# Fitting a helical minibinder to a MarR-type protein

A methionine lies at the heart of this site, on a target helix where side chains from two binder helices meet. The target is an HTH marR-type domain-containing protein from unclassified Candidatus Micrarchaeota, and its partner is an 89-residue minibinder.

Target sequence: MDNLRPLLKLKACRSILALKDVTQEWYISKLAGQSEATYVFTTCLVRKLQNLGLVECKPKGRAKIVKLTEKGMSLANSLEDMVKLTKLSANP

Starting binder: DSSEALKILKQEILEFAESFFSSVEEKIKEETEEQQKKLKELAKEMANKLKKIRKIFRELGVDEEEEVAELFEELKDTEEEIKEFAKNN

Structure prediction before any mutation:
């Protein structure tokens, strides 16, 4: 069983994990590219996460920049830890 | 639709956790006692991470959205299953 295969198909989780990199300005198309997801899916995900208070969007010119809120960062950290635990379980 | 995106996120988290648990259950049958202890420790830590995720979604208002409430309950069930595995094995 390859634990990396489920992660490779986890486009919503990958999007959230990408946002942990605060050195990047994450406009939607950039986030979609990094997450290997469609623009439409990423837009819908960001809208839902914003409504739940997990991300915020700030305008910059014609684009909007997506950032994790404090609660969003907590979710992202927990997801990252799940990935680390899965890797550790493969090589105990 | 944004509702569909949340369903996909829910499915991803749960499938990842279940895949981890199934892999640990399978491996523990074939590993040394030392590696079995390590796998049990990792399972306990995974249950703790699922608990943190569950609490985040509870704070987001499980009463306001059925899909958030479903995610909370399914994460709780998975967390309890993994935690019981770690205690009994």
């Amino acid at each position: 069983m390859d634990n990396l295969r489920p992660l490779l198909k986890l486009k919503a989780c990958r999007s959230i994990l990408a946002l942990k990199d605060v050195t990047q300005e994450w406009y939607i198309s950039k986030l979609a590219g990094q997450s290997e997801a469609t623009y439409v899916f990423t837009t819908c995900l960001v809208r839902k996460l914003q409504n739940l208070g997990l991300v915020e969007c700030k305008p910059k010119g014609r684009a909007k920049i997506v950032k994790l809120t404090e609660k969003g960062m907590s979710l992202a950290n927990s997801l990252e830890d799940m990935v680390k635990l899965t890797k550790l379980s493969a090589n105990p | 639709d944004s509702s569909e995106a949340l369903k996909i996120l829910k499915q991803e988290i749960l499938e990842f956790a279940e895949s981890f648990f199934s892999s640990v259950e399978e491996k523990i049958k074939e590993e040394t006692e030392e590696q079995q202890k390590k796998l049990k420790e990792l399972a306990k830590e995974m249950a703790n991470k699922l608990k943190k995720i569950r609490k985040i979604f509870r704070e987001l208002g499980v009463d306001e959205e059925e899909e958030v409430a479903e995610l909370f309950e399914e994460l709780k069930d998975t967390e309890e299953e993994i935690k019981e595995f770690a205690k009994n094995n």

However plausible they look, all structures and binding effects here are computed, not measured. Each trial modifies the best design so far and is compared with it, and substitutions are carried forward only where stated.

## Around the target's Met82

Per the modelling, K49Y+I53V appears to compromise binding severely. Binder Lys49 originally forms a salt bridge with target Asp81, while Ile53 rests on target Leu75 and Ser78. The variant gives up a charge and some hydrophobic bulk, but it cannot be placed reliably, so the cause stays open.

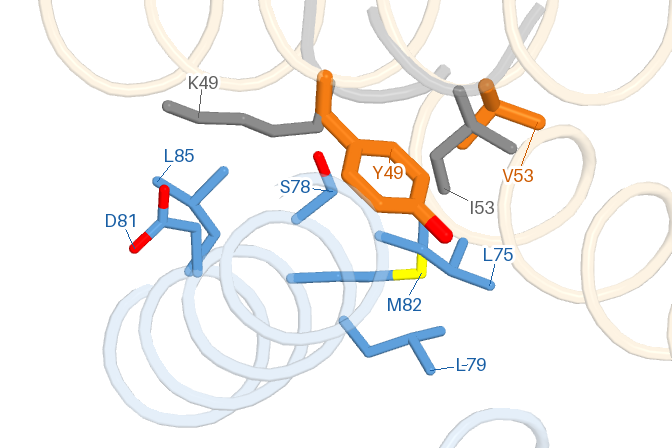
K49Y+I53V near target Leu75, Ser78 and Asp81, with old side chains gray, new ones orange and target residues blue. Each close-up shows one of several predicted models, with close polar atoms joined by dashes; the text follows the consensus of the predictions, so the two can differ.

The F16N+E59F mutant should bind far less avidly than the starting design. Binder Phe16 covers target Pro6, Leu10, Met82, Val83 and Thr86, whereas Glu59 only grazes target Lys71. No dependable complex emerges, plausibly because polar asparagine suits that greasy patch poorly.

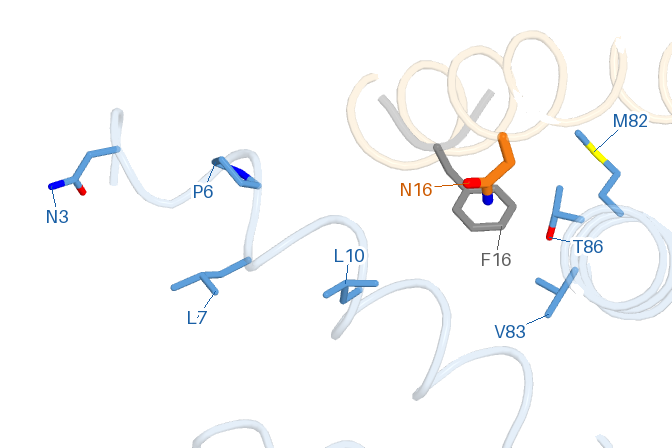
F16N beside target Pro6, Leu10, Met82 and Val83.

If the binder acquires E26A+K49L, the complex is predicted to be about as stable as before. Position 26 makes no lasting contact in either form. Leu49 trades the salt bridge for packing against target Ser78, Asp81, Met82 and Leu85, while binder Leu50 leaves Met82. The charge seems dispensable when packing replaces it.

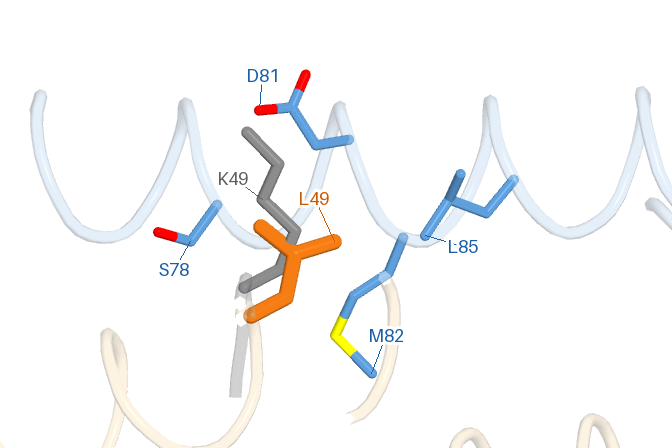
K49L with target Ser78, Asp81, Met82 and Leu85.

For the A17W+L60Y variant, predicted binding strength shrinks sharply. Binder Ala17 just reaches target Met82, and Leu60 lies against target Leu52 and Leu54. Either new ring may be too large for its space, though there is no trustworthy structure to check.

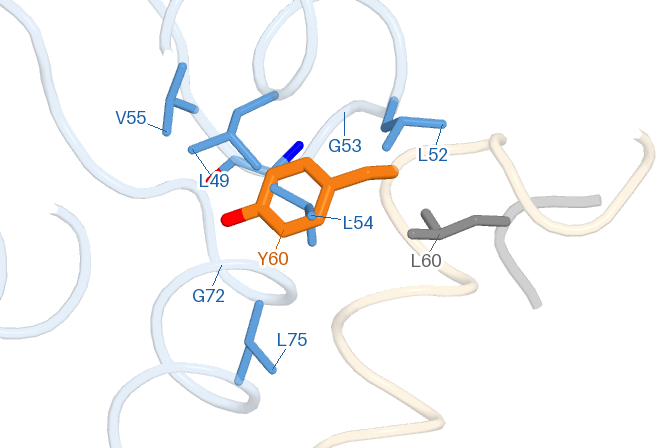
L60Y, laid onto the earlier design's pose, near target Leu52 and Leu54.

The computed outcome for M46F+F57G is a heavy loss. Binder Met46 normally meets target Met82 and Leu85, and Phe57 meets target Leu75. The variant finds no clear placement: a rigid ring may not fit where methionine bends, and glycine both removes packing and tends to weaken helices.

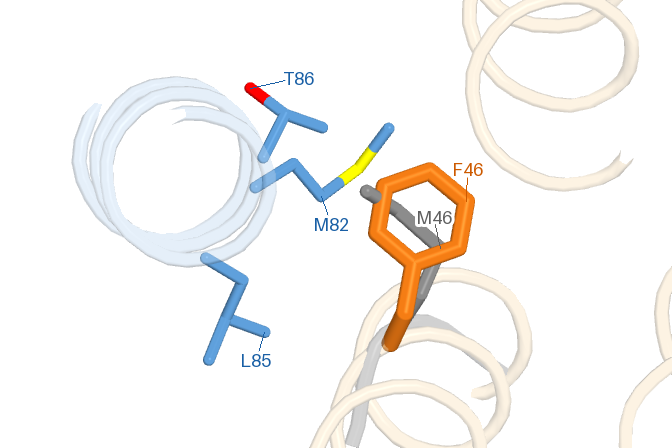
M46F beside target Met82, Leu85 and Thr86.

## The two ends of the interface

In the models, F20L+L39Y appears to weaken binding greatly. Leu20 keeps phenylalanine's contacts with target Leu85 and Thr86 but loses Ser89, while Tyr39 touches target Ser89 and Pro92 as leucine does. Binder Lys27 also loses its hydrogen bond to the backbone of target Ala90, suggesting that this end loosens.

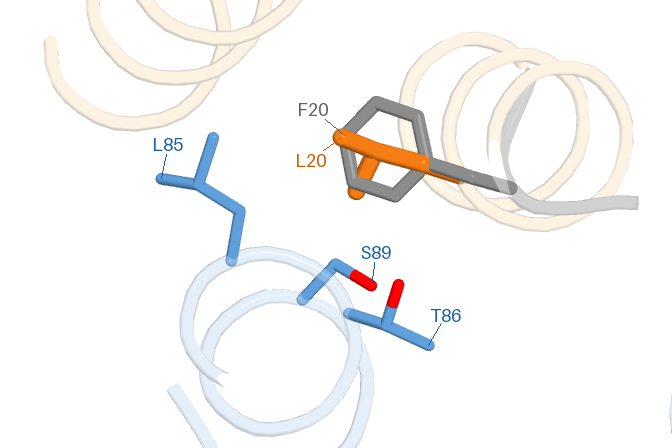
F20L with target Leu85, Thr86 and Ser89.

The E12F+I13F mutant is expected to bind much less avidly. Binder Glu12 hydrogen-bonds to the backbone of target Lys11, Ala12 and Cys13, at the start of a helix, which phenylalanine's ring cannot do. Phe13 adds target Leu75 and Met82 to isoleucine's contact with Leu79, but the binder shifts. The extra packing probably cannot repay the lost bonds.

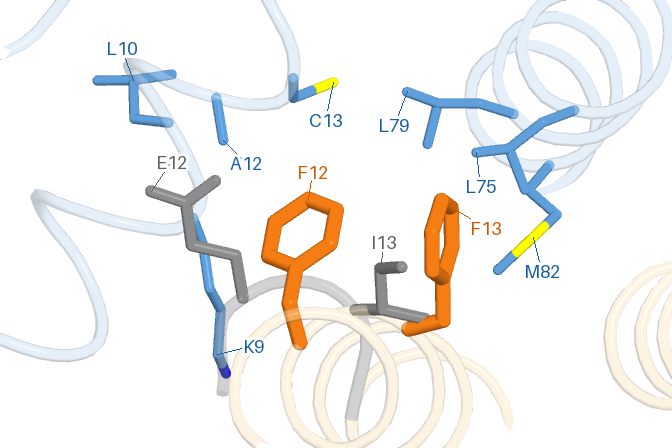
E12F+I13F among target Lys9, Ala12, Cys13 and Leu79.

With L6D+M46E, the modelled complex is far less stable and has no well-defined arrangement. Binder Leu6 ordinarily leans on target Lys48 and Leu52, and Met46 on target Met82 and Leu85. Burying carboxylates at these positions is likely to be costly, since they must shed water.

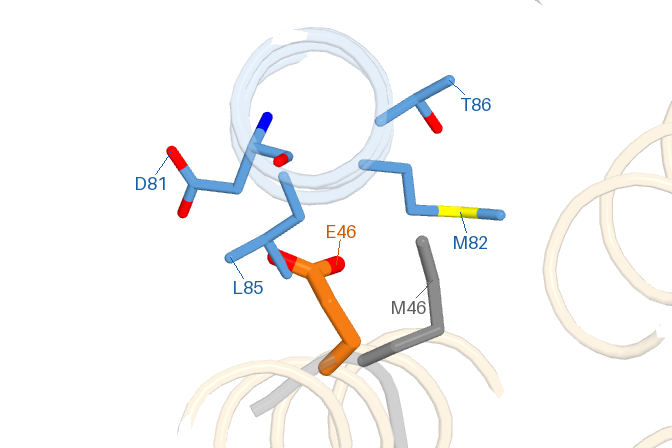
M46E, laid onto the earlier design's pose, near target Asp81, Met82 and Leu85.

For L6E+L50N, predicted affinity falls steeply, again without a reliable structure. Binder Leu6, against target Lys48 and Leu52, and binder Leu50, against target Met82, both turn polar. Any attraction between glutamate and Lys48 seems too little to compensate.

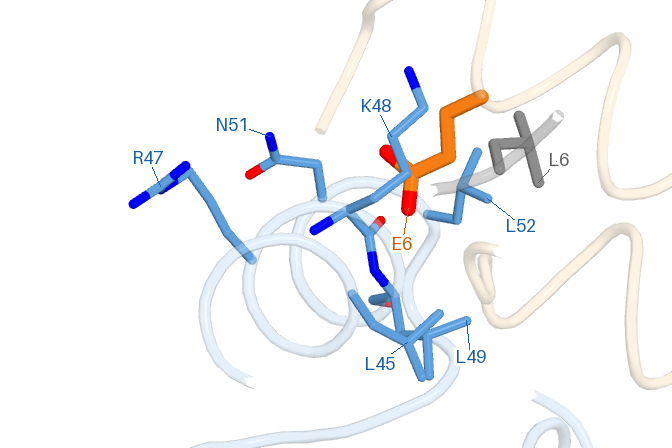
L6E, laid onto the earlier design's pose, near target Lys48 and Leu52.

## Target Leu10 and the helix from Leu75 to Ser89

The predicted outcome for F16H+I53M, still relative to the starting design, is a loss. His16 hydrogen-bonds to target Thr86 but gives up phenylalanine's contacts with target Pro6 and Leu10. Met53 reaches further than isoleucine, adding target Leu79 and Met82. New contacts alone evidently do not guarantee a better design.

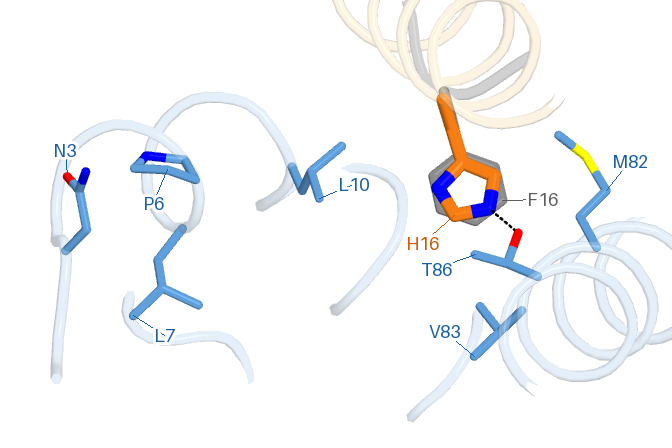
F16H beside target Pro6, Leu10, Met82 and Thr86.

Per the calculations, F20L+L42F appears to damage binding badly, leaving no credible complex. Binder Leu42 normally sits on target Leu88 and Ser89, next to the patch under Phe20. Both trials containing F20L fare poorly, which hints that the ring matters, although neither isolates it.

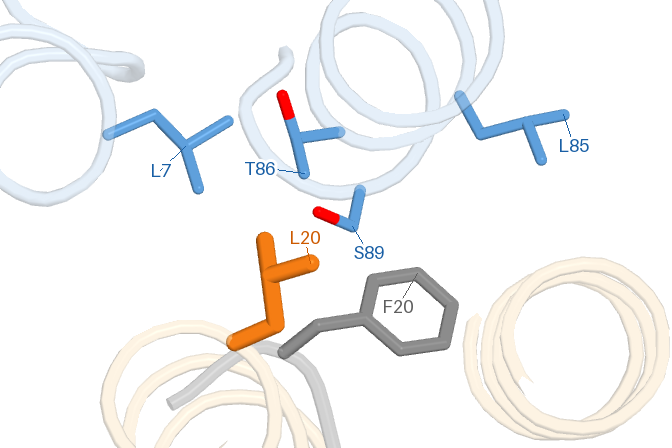
F20L near target Leu7, Leu85, Thr86 and Ser89.

The F16I+K52N mutant should, by prediction, bind more avidly. Ile16 lets go of target Pro6 but retains Leu10, Met82 and Val83, and its backbone hydrogen-bonds to target Thr86. Binder Ser23 gains hydrogen bonds to the backbone of target Ser89 and Ala90. Asn52, like lysine, only skims target Ser78. A compact hydrophobe at 16 may let the helix settle better, though K52N could contribute. Both substitutions are carried forward.

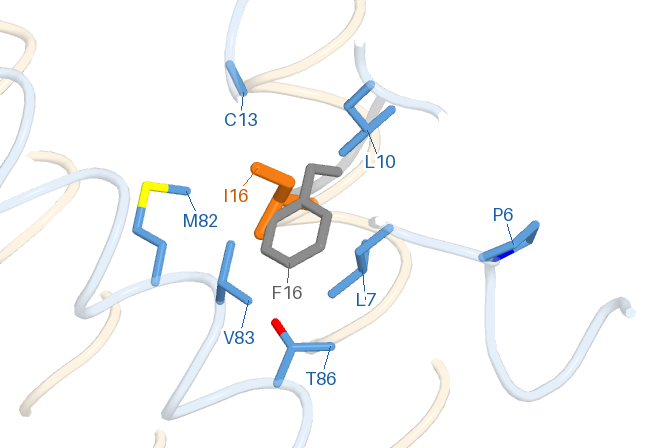
F16I with target Leu10, Met82, Val83 and Thr86.

If this new best design acquires I16S+E26L, the complex is expected to be less stable. Ser16 loses isoleucine's packing and scarcely reaches target Met82, and binder Ser23 loses its hydrogen bonds. Position 26 still has no steady partner, so the small, polar serine is the likelier cause.

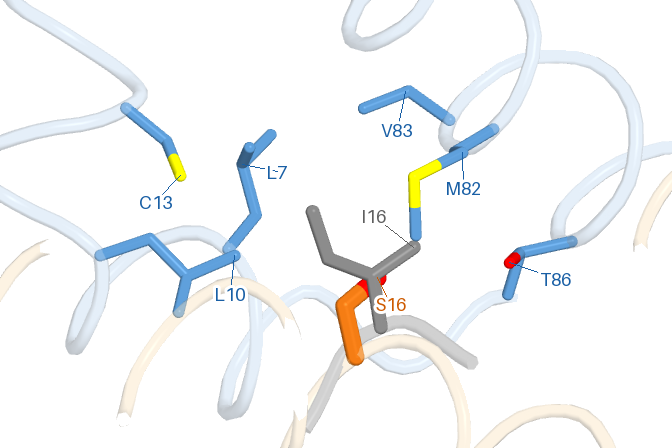
I16S beside target Leu10, Met82 and Val83.

For M46L+I53S, computed binding strength drops a long way. Leu46 preserves methionine's contacts with target Met82 and Leu85, but Ser53 exchanges packing on target Leu75 and Ser78 for a hydrogen bond to Ser78. Contacts along the binder's first helix also rearrange. Lost hydrophobic cover at 53 is one possible explanation.

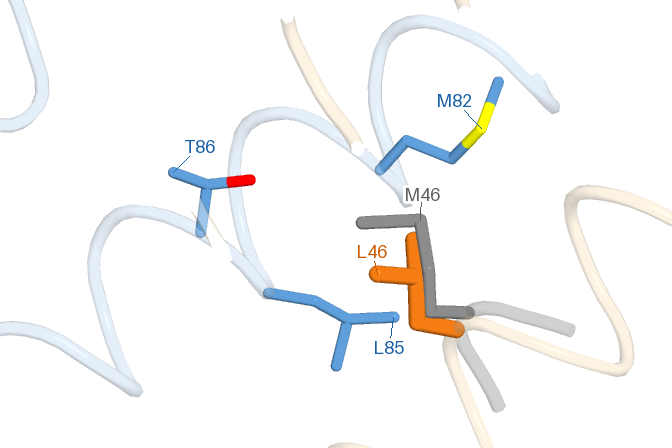
M46L with target Met82, Leu85 and Thr86.

## From target Ala12 across to Leu52

The modelled outcome for E12N+L60M, against the best design so far, is a wash. Asn12 keeps glutamate's hydrogen bonds to the backbone of target Lys11, Ala12 and Cys13, suggesting that bonding matters more here than charge. Met60 stays on target Leu52 and Leu54, swapping Lys71 for Gly53.

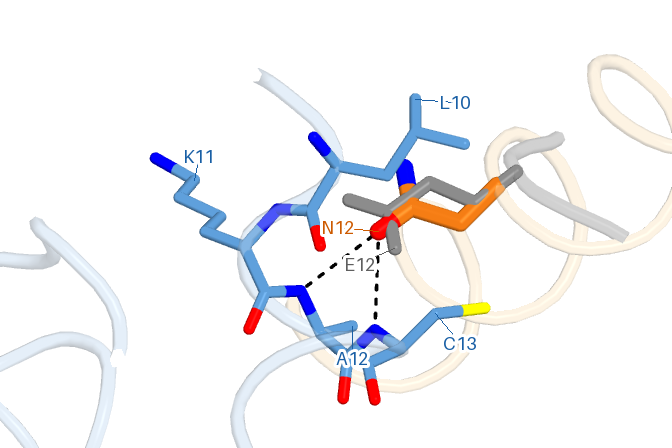
E12N beside target Leu10, Lys11, Ala12 and Cys13.

Per the modelling, L6F+L9F appears to boost binding. Binder Leu9 touches only target Ala12 and Ile16, whereas Phe9 also reaches target Cys13, Leu45, Leu49, Leu75 and Leu79, apparently filling a hydrophobic pocket between helices. Phe6 keeps leucine's contact with target Lys48 and adds Leu52, and the salt bridge to Lys48 passes from binder Glu65 to Glu67. The two rings' contributions cannot be separated, and both are carried forward.

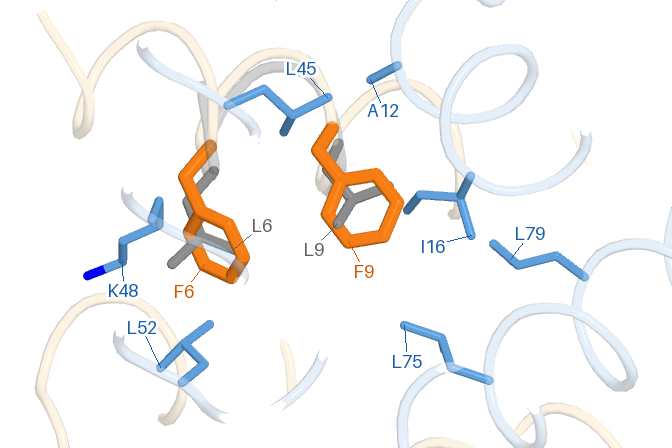
L6F+L9F among target Ala12, Ile16, Leu45, Lys48, Leu52 and Leu79.

## The rims at target Arg47 and Ser89

The S2D+E45M mutant is predicted to bind much as the best design so far does. Where serine only brushes the target, Asp2 meets target Cys44 and forms a salt bridge with Arg47. Met45 rests on target Leu85 as glutamate does. Water may compete with a salt bridge at the rim, limiting its value.

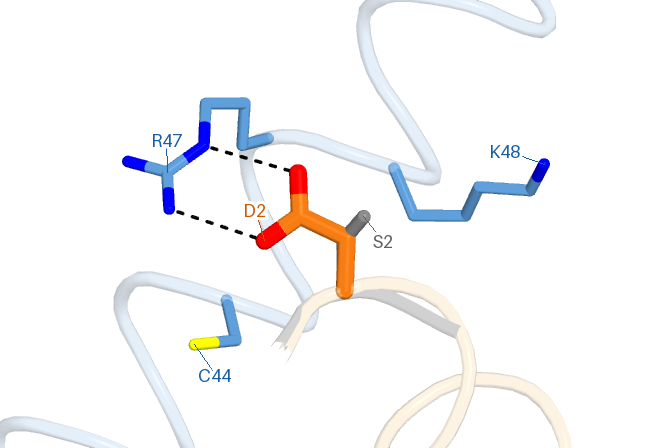
S2D near target Cys44, Arg47 and Lys48.

With S23I+L60A, the computed complex is about as stable as before. Ile23 replaces serine's hydrogen bonds with packing on target Asn3, Ser89 and Ala90. Ala60 touches target Leu52 in place of Gly53, Leu54 and Lys71, while binder Phe57 picks up target Leu54 and Leu75. These gains and losses may cancel.

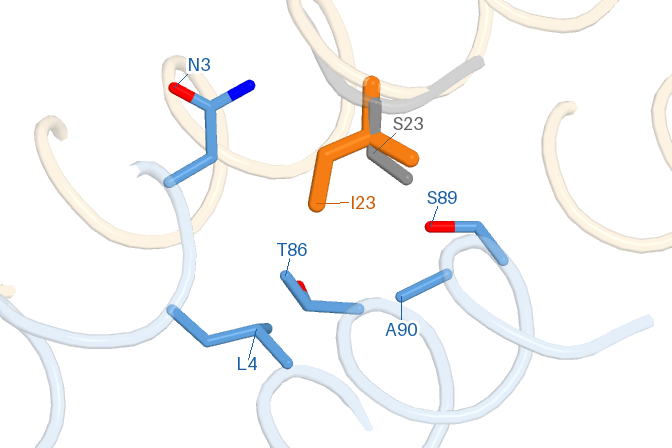
S23I beside target Asn3, Ser89 and Ala90.

## The whole interface

The best design overall carries L6F+L9F+F16I+K52N. It is predicted to bind far better than the starting design, and its interface is modelled with confidence.

Final binder: DSSEAFKIFKQEILEIAESFFSSVEEKIKEETEEQQKKLKELAKEMANKLKNIRKIFRELGVDEEEEVAELFEELKDTEEEIKEFAKNN

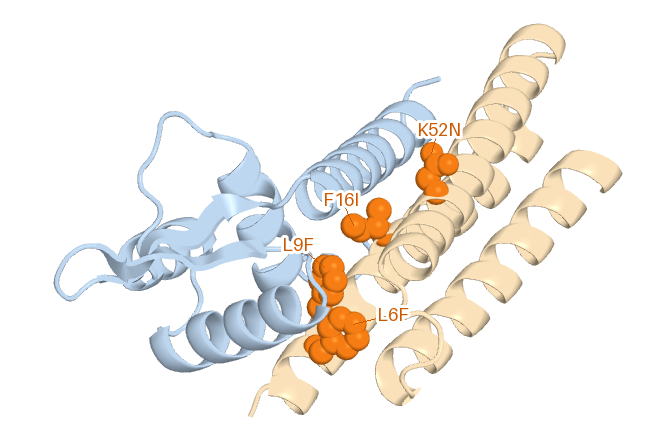
The final complex, with the target pale blue, the binder pale orange and side chains that differ from the start as orange spheres.

The predictions favor a closely fitted hydrophobic core, though paired substitutions make each positional preference an inference. On the binder's first helix, that means phenylalanine at 9 in the leucine-lined pocket, another at 6 against target Lys48 and Leu52, isoleucine at 16 beside target Met82, and a retained Phe20. On the second helix, Met46 and Ile53 are best kept, since every variant altering either fares worse.

Binder position 12 appears to need a hydrogen-bond acceptor for the target backbone, with glutamate or asparagine serving. Positions 2, 23, 26, 45, 49 and 60 tolerate some substitutions without evident benefit. The predictions argue against polar or charged side chains at 6, 16, 46, 50 and 53, against glycine at 57, and against adding aromatic rings where there is no pocket to receive them.